The target was a DUF2505 domain-containing protein from Actinomycetaceae, possibly a single domain of a longer chain. Its site combined a largely hydrophobic strand surface with flanking helices and loops rich in lysine and arginine.

Target sequence: MKITSTLTFDATPDQVIAALLSPELAAKRAALAKVDDYTHEVDGSTAVTTVTVPADRLPSKARKFARNGAKATITTKAAGETVTYTVDPHGVPVDVSARLTLEGAGETTTATLEADLNVKIPLIGGTVEKKAAGRVDRLLAKDASLVNAVVAGE

The starting design was a 66-residue minibinder with two helices: EEAEEEFEEMNEEVEEFVDELESLRGKLSPKIIAAAVRAFFFLNYFAFFFLSALINLKKKLKKKKK

In silico complex, binder last:
């Protein structure tokens, strides 16, 4: 299943790429997700982030299905004006990748996000994909609203 | 606060999905149910993690552009 979205940044493409690879953004991601167990290593234009979510962060009804928690490795690669995300969800039959294509105009950047979700589960994989995509759409709609509120002074 | 609300909504959706799958226990194997719960949690968590980080990045870059 494919998901697309457009984002804007008040920064040049080089500034956006530097921020996307930065340890500072990785730390903010971990704080927002309430995760203490992560690593973030940058080598040139590639960043590798490993995140471990302990079972006690899972909703109580889900814990019995993932008693070891969840772990994922995210690789972020910048090449030219493209940033590619590859996600390796350890022990989960899911393929996730995303690509940001950056186009600069003066001191702003327009980024086109293209994400691919594939759930490799017989019978219900498509149902899982559809429910997850619906969540993404709601998050994107809230993002637009939140950005406007933050810009206005909050 | 906005991130906390989104995180709690994610947890609620995962729990609702678990309830839906458990109502299908007679039609789905336990292995399929477990894989589906893990996949749905992972996709929701990744969406939250990724999108929340992009929102925070937009705020940070805007403040530095003076």
């Amino acid at each position: 299943m494919k998901i697309t979205s457009t984002l804007t940044f008040d920064a040049t493409p080089d500034q956006v790429i530097a921020a996307l690879l930065s340890p500072e953004l990785a730390a903010k991601r971990a704080a927002l997700a309430k995760v203490d167990d992560y690593t973030h290593e940058v080598d040139g234009s590639t960043a590798v982030t490993t995140v471990t979510v302990p079972a006690d962060r899972l909703p109580s009804k889900a814990r019995k299905f993932a008693r070891n928690g969840a772990k994922a490795t995210i690789t972020t690669k910048a090449a030219g004006e493209t940033v590619t995300y590859t996600v390796d969800p350890h022990g989960v039959p899911v393929d996730v990748s995303a690509r940001l294509t950056l186009e600069g105009a003066g001191e702003t950047t327009t980024a086109t996000l293209e994400a691919d979700l594939n759930v490799k589960i017989p019978l219900i994989g498509g149902t899982v994909e559809k429910k997850a995509a619906g969540r993404v759409d709601r998050l994107l709609a809230k993002d637009a609203s939140l950005v406007n509120a933050v810009v206005a002074g909050e | 606060e906005e991130a906390e609300e989104e995180f709690e909504e994610m947890n609620e959706e995962v729990e609702e999905f678990v309830d839906e799958l458990e109502s299908l226990r007679g039609k789905l194997s336990p292995k399929i149910i477990a894989a589906a719960v893990r996949a749905f949690f992972f996709l929701n968590y990744f969406a939250f993690f990724f999108l929340s980080a992009l929102i925070n990045l937009k705020k940070k870059l805007k403040k530095k552009k003076k």

All structures were computed, and every change in binding reflects a prediction model's assessment of the interface rather than a measurement.

The first mutant, F46I, changed a phenylalanine on the binder's second helix that packed against target strand residues Val87 and Val96. The predicted interface became neither stronger nor weaker. Isoleucine only grazed target Ala72, suggesting that the ring's packing was dispensable. The starting design remained the running best.

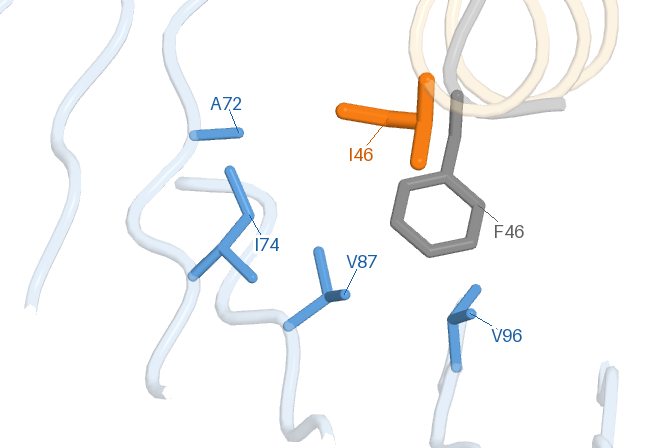
F46I near target Val87 and Val96, with the old side chain gray, the new one orange and target residues blue. Throughout, dashed lines are the polar contacts of just the one model drawn; a bond that most other predictions lack is treated as absent in the text.

L43R/Y45R/F50Y altered second-helix residues that touched target Val94, Leu117 and Ala132 (position 43), Ala33 and Val53 (45), and Tyr85 and Leu113 (50). Together, the substitutions appeared to disfavor computed binding and were dropped. No reliable pose emerged. Burying charge among nonpolar side chains was a plausible cause.

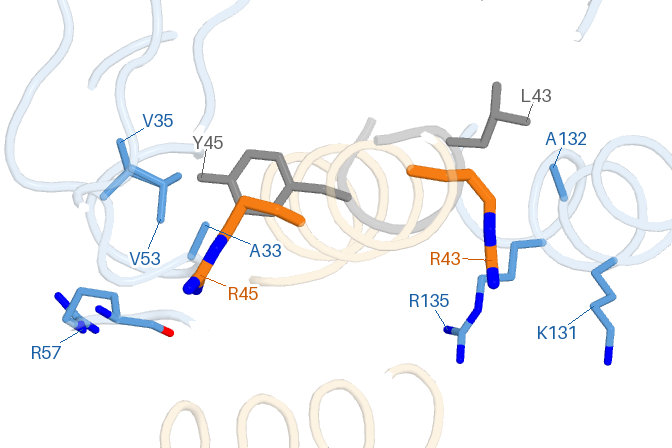
L43R/Y45R with target Ala33, Val53 and Ala132.

N11Y replaced a first-helix asparagine lying against target loop residue Pro59. This binder was predicted to outbind the running best and succeeded it. Tyrosine packed on target Leu58 and Pro59 and hydrogen-bonded to the Arg57 backbone. Its long ring and hydroxyl probably let it both cover and anchor this stretch.

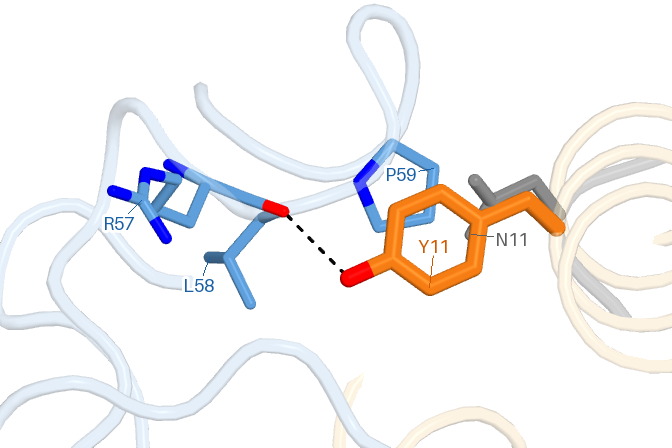
N11Y with target Arg57, Leu58 and Pro59.

Y11E/E22S/L54R changed that tyrosine, a glutamate paired with target Lys64, and a second-helix leucine against target Leu7 and Phe9. The modelled interface became weaker, and the mutant was discarded. Its placement was uncertain. Losing the ring, losing the salt bridge or adding charge to a hydrophobic patch could each have contributed.

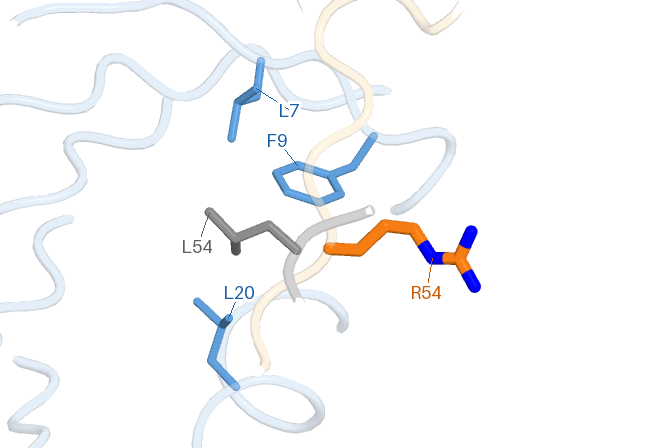
L54R, laid onto the earlier design's pose, with target Leu7, Phe9 and Leu20.

E20L replaced a first-helix glutamate that formed a salt bridge with target Lys131. Taken on its own, it appeared binding-neutral in the model and was not kept. Leucine found no consistent partner, so the bridge had probably added little, as is common when water competes for the charges.

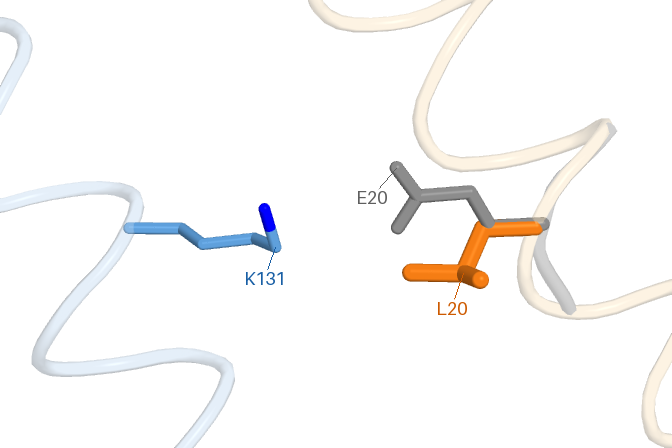
E20L with target Lys131.

F49W enlarged a second-helix ring nestled among target Arg29, Ala33 and Val51. The mutant was expected to bind more tightly than the running best and took its place. Tryptophan kept those neighbors and reached target Ile74, while the binder backbone at positions 49 and 50 hydrogen-bonded to target Arg29. The indole likely filled the space between helix and strand more completely.

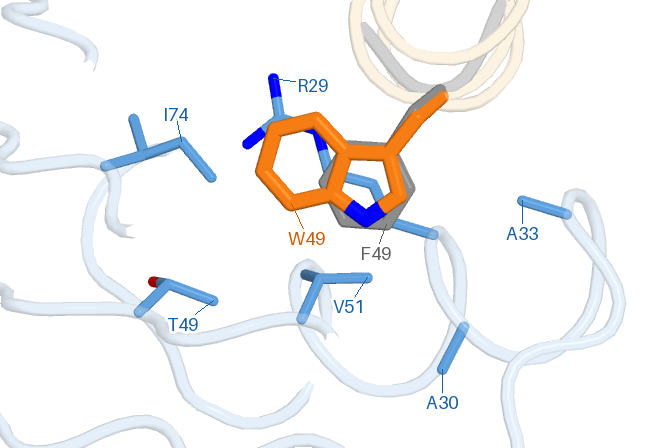
F49W with target Arg29, Ala33, Val51 and Ile74.

V14Y/S52W changed small residues, one on each binder helix, resting on target Pro59 and Leu32 respectively. Under this pair, the predicted interface became far weaker, and both were left behind. The model could not place the binder confidently. Either bulky ring may have crowded a close-fitting surface.

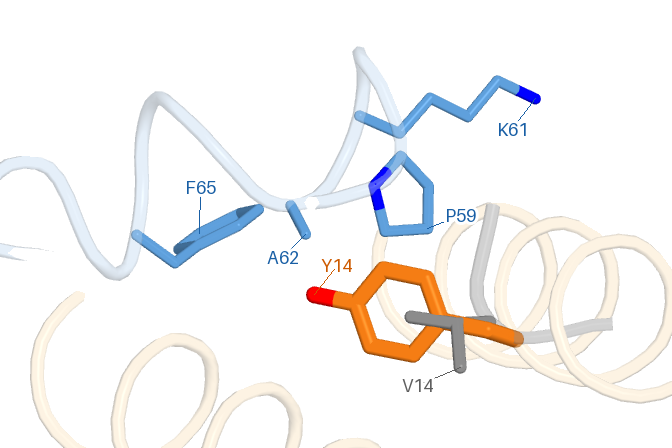
V14Y with target Pro59, Lys61, Ala62 and Phe65.

M10E/L54V altered a first-helix methionine that skimmed target Arg135 and the leucine now lightly touching target Leu7, Phe9, Leu20 and Arg29. The combination appeared strongly to disfavor computed binding and was rejected. There was no dependable pose, and such light contacts did not explain the loss. Valine's shorter reach and poorer helix propensity were possible factors.

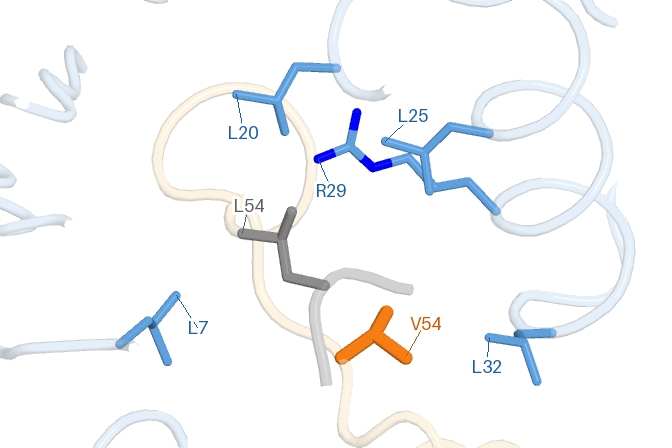
L54V, laid onto the earlier design's pose, with target Leu7, Leu20 and Arg29.

W49Y/I55L/N56Y changed the tryptophan by target Arg29 and Ile74, an isoleucine brushing target Leu139 and Asp143, and an asparagine on target Lys28. This binder was predicted to underperform the running best, which stayed. Binder Leu55 packed on target Asp143 and binder Tyr56 on Lys28, but position 49 lost Ile74 and its hydrogen bond to Arg29. The smaller ring was a likely, though unisolated, cause.

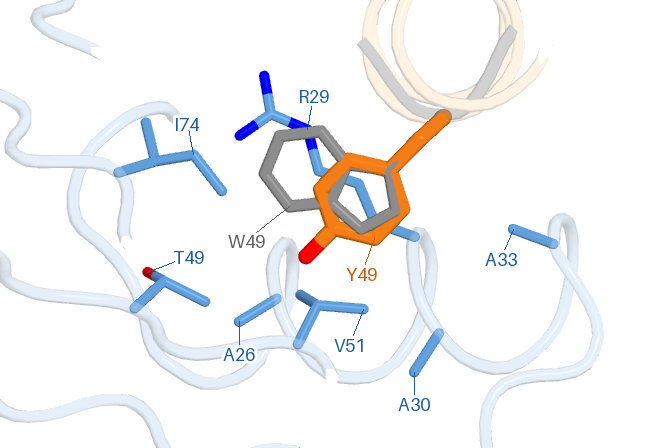
W49Y with target Arg29, Ala33, Val51 and Ile74.

K65N replaced a lysine near the binder's C-terminus that lay on target Asp10 and paired with Glu107. The modelled interface held about the same strength, and the lysine stayed. Asparagine kept only the Asp10 contact, implying that this peripheral salt bridge mattered little.

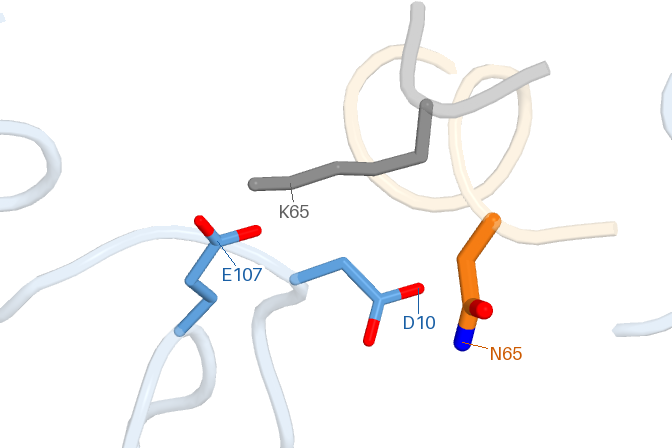
K65N with target Asp10 and Glu107.

E15L changed a first-helix glutamate that packed on target Pro59 and Lys61 and hydrogen-bonded to Ser60 and the Lys61 backbone. By itself, it appeared to disfavor predicted binding and was dropped. Leucine preserved the packing without the hydrogen bonds, and binder Glu8 and Glu13 lost salt bridges to target Lys34 and Arg135. The branched side chain may have unsettled the helix's wider fit.

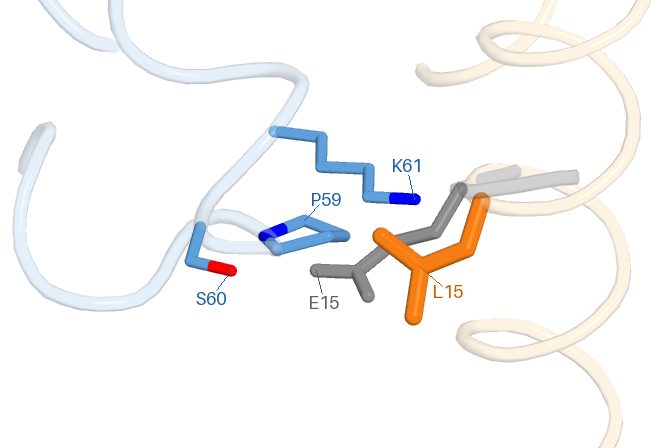
E15L with target Pro59, Ser60 and Lys61.

Y45F/A53G trimmed a second-helix tyrosine that touched target Ala33 and Val53, hydrogen-bonding to the Ala33 backbone, and an alanine against target Leu25 and Arg29. The mutant was predicted to outbind the running best and replaced it. Phenylalanine gave up the hydrogen bond but added target Val35, while glycine made only faint contact. A nonpolar ring may have suited the valines, or glycine may have eased crowding.

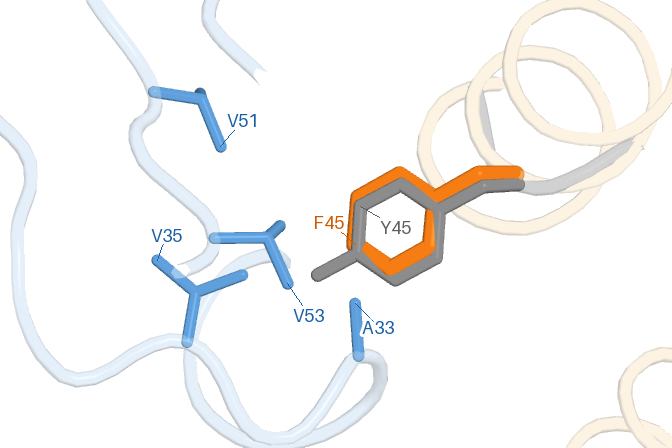
Y45F with target Ala33, Val35 and Val53.

E15M/V18T revisited the glutamate at target Ser60, along with a valine on target Lys61 and Ala62. The computed interface became neither stronger nor weaker, so neither was adopted. Methionine packed on target Pro59 and Lys61, and threonine on Lys61 and Phe65. The glutamate's hydrogen bonds thus seemed replaceable here, perhaps because methionine was more flexible than leucine or threonine compensated.

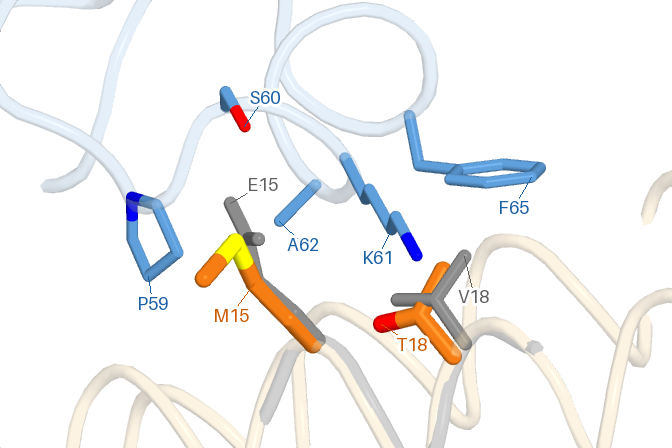
E15M/V18T with target Pro59, Ser60, Lys61 and Phe65.

E9D shortened a first-helix glutamate bridging target Arg135 and Lys142. Alone, it appeared neutral for predicted binding and was set aside. Aspartate reached only Lys142, which apparently sufficed on this basic helix.

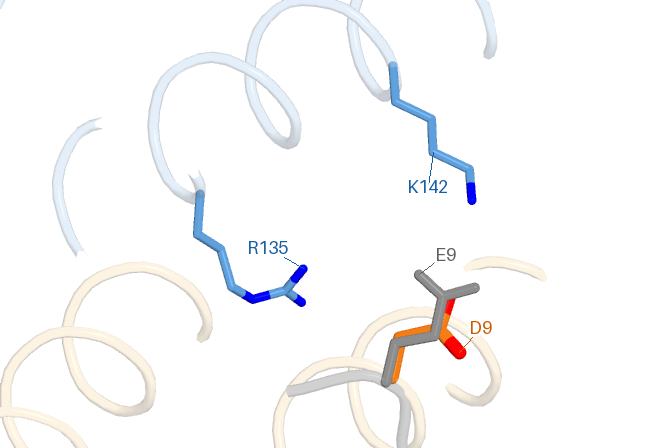
E9D with target Arg135 and Lys142.

E13R/V18A changed a first-helix glutamate paired with target Arg138 and the valine on target Lys61 and Ala62. This binder was expected to match the running best and went no further. Alanine kept Lys61, and the new arginine lay against target Arg135 despite their like charges. A new hydrogen bond from binder Asn44 to that same target residue may have offset the repulsion.

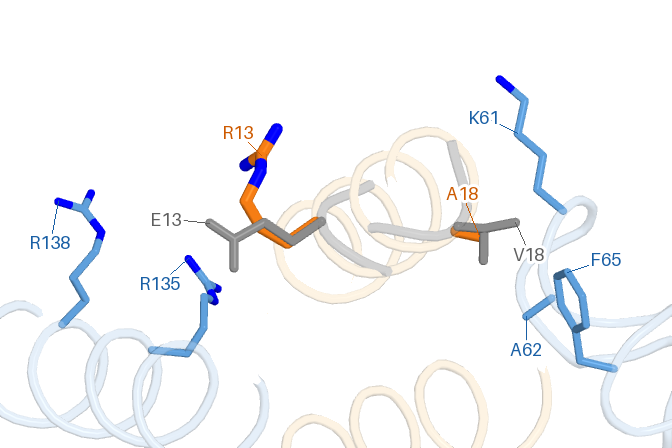
E13R/V18A with target Lys61, Ala62, Arg135 and Arg138.

I55L changed the second-helix isoleucine that now packed on target Asp143 and Leu146. The modelled interface was essentially as strong as before, and isoleucine was retained. Leucine kept only Asp143. Its neutrality suggested that the earlier W49Y/I55L/N56Y result stemmed from the other substitutions.

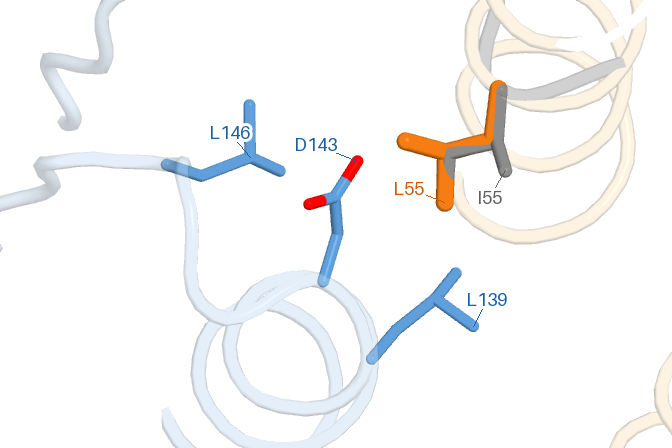
I55L with target Leu139, Asp143 and Leu146.

F46I/K62R changed the ring on target Val87 and Val96 and a late second-helix lysine grazing target Asp10. Jointly, they appeared to favor computed binding and were carried forward. The new residues hardly met the target, but binder Phe42 regained target Ala72 and Val92, and binder Arg38 packed on target Phe65. Isoleucine may have let its neighbors settle, yet it had been neutral alone in the starting design, so credit stayed uncertain.

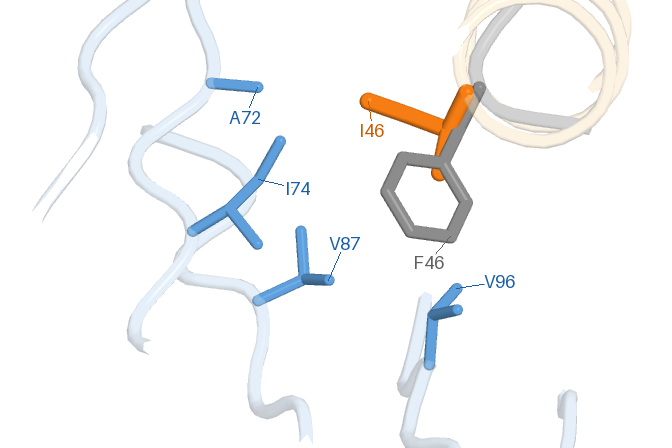
F46I with target Ala72, Ile74, Val87 and Val96.

E13Q/F40Y/N44A altered a glutamate paired with target Arg135 and Arg138, a second-helix ring on target Val128, Lys131 and Ala132, and an asparagine just reaching target Ala132 and Arg135. The mutant was predicted to outbind the running best and was adopted. Glutamine lay on target Arg135, alanine brushed it, and tyrosine traded Val128 for it. Binder Glu6 gained a salt bridge to target Arg138. The smaller alanine may have made room for tyrosine beside the arginine, though no substitution was isolated.

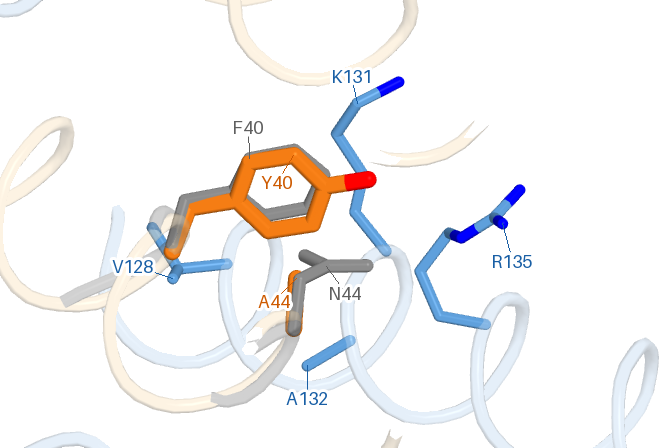
F40Y/N44A with target Val128, Lys131, Ala132 and Arg135.

That mutant was the overall best, with a confidently modelled interface and far stronger predicted binding than the start. It carried N11Y/E13Q/F40Y/N44A/Y45F/F46I/F49W/A53G/K62R.

Final sequence: EEAEEEFEEMYEQVEEFVDELESLRGKLSPKIIAAAVRAYFFLAFIAFWFLSGLINLKKKLRKKKK

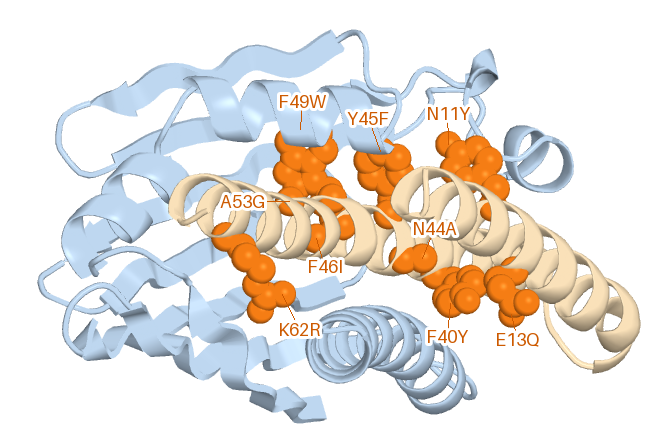
The final complex, with the target pale blue, the binder pale orange and side chains that differ from the start as orange spheres.

Overall, the predictions favored a hydrophobic second helix laid along the target's strands, with the first helix covering the region around target Pro59. The clearest preferences were tyrosine at binder position 11, reaching the target Arg57 backbone, and tryptophan at 49, between target Arg29 and Ile74. Binder Phe42, Leu43, Phe50 and Leu54 supplied further nonpolar packing. Gln13, Tyr40, Ala44, Phe45, Ile46, Gly53 and Arg62 on the binder were favored only in combinations.

Acidic first-helix residues complemented the target's basic rim, although salt bridges from binder positions 9, 13, 20 and 65 could be reduced or lost at little predicted cost. The model disfavored leucine at binder position 15. It also disfavored combinations that put arginine at 43, 45 or 54, bulky rings at 14 and 52, a smaller ring at 49, or glutamate at 10 with valine at 54.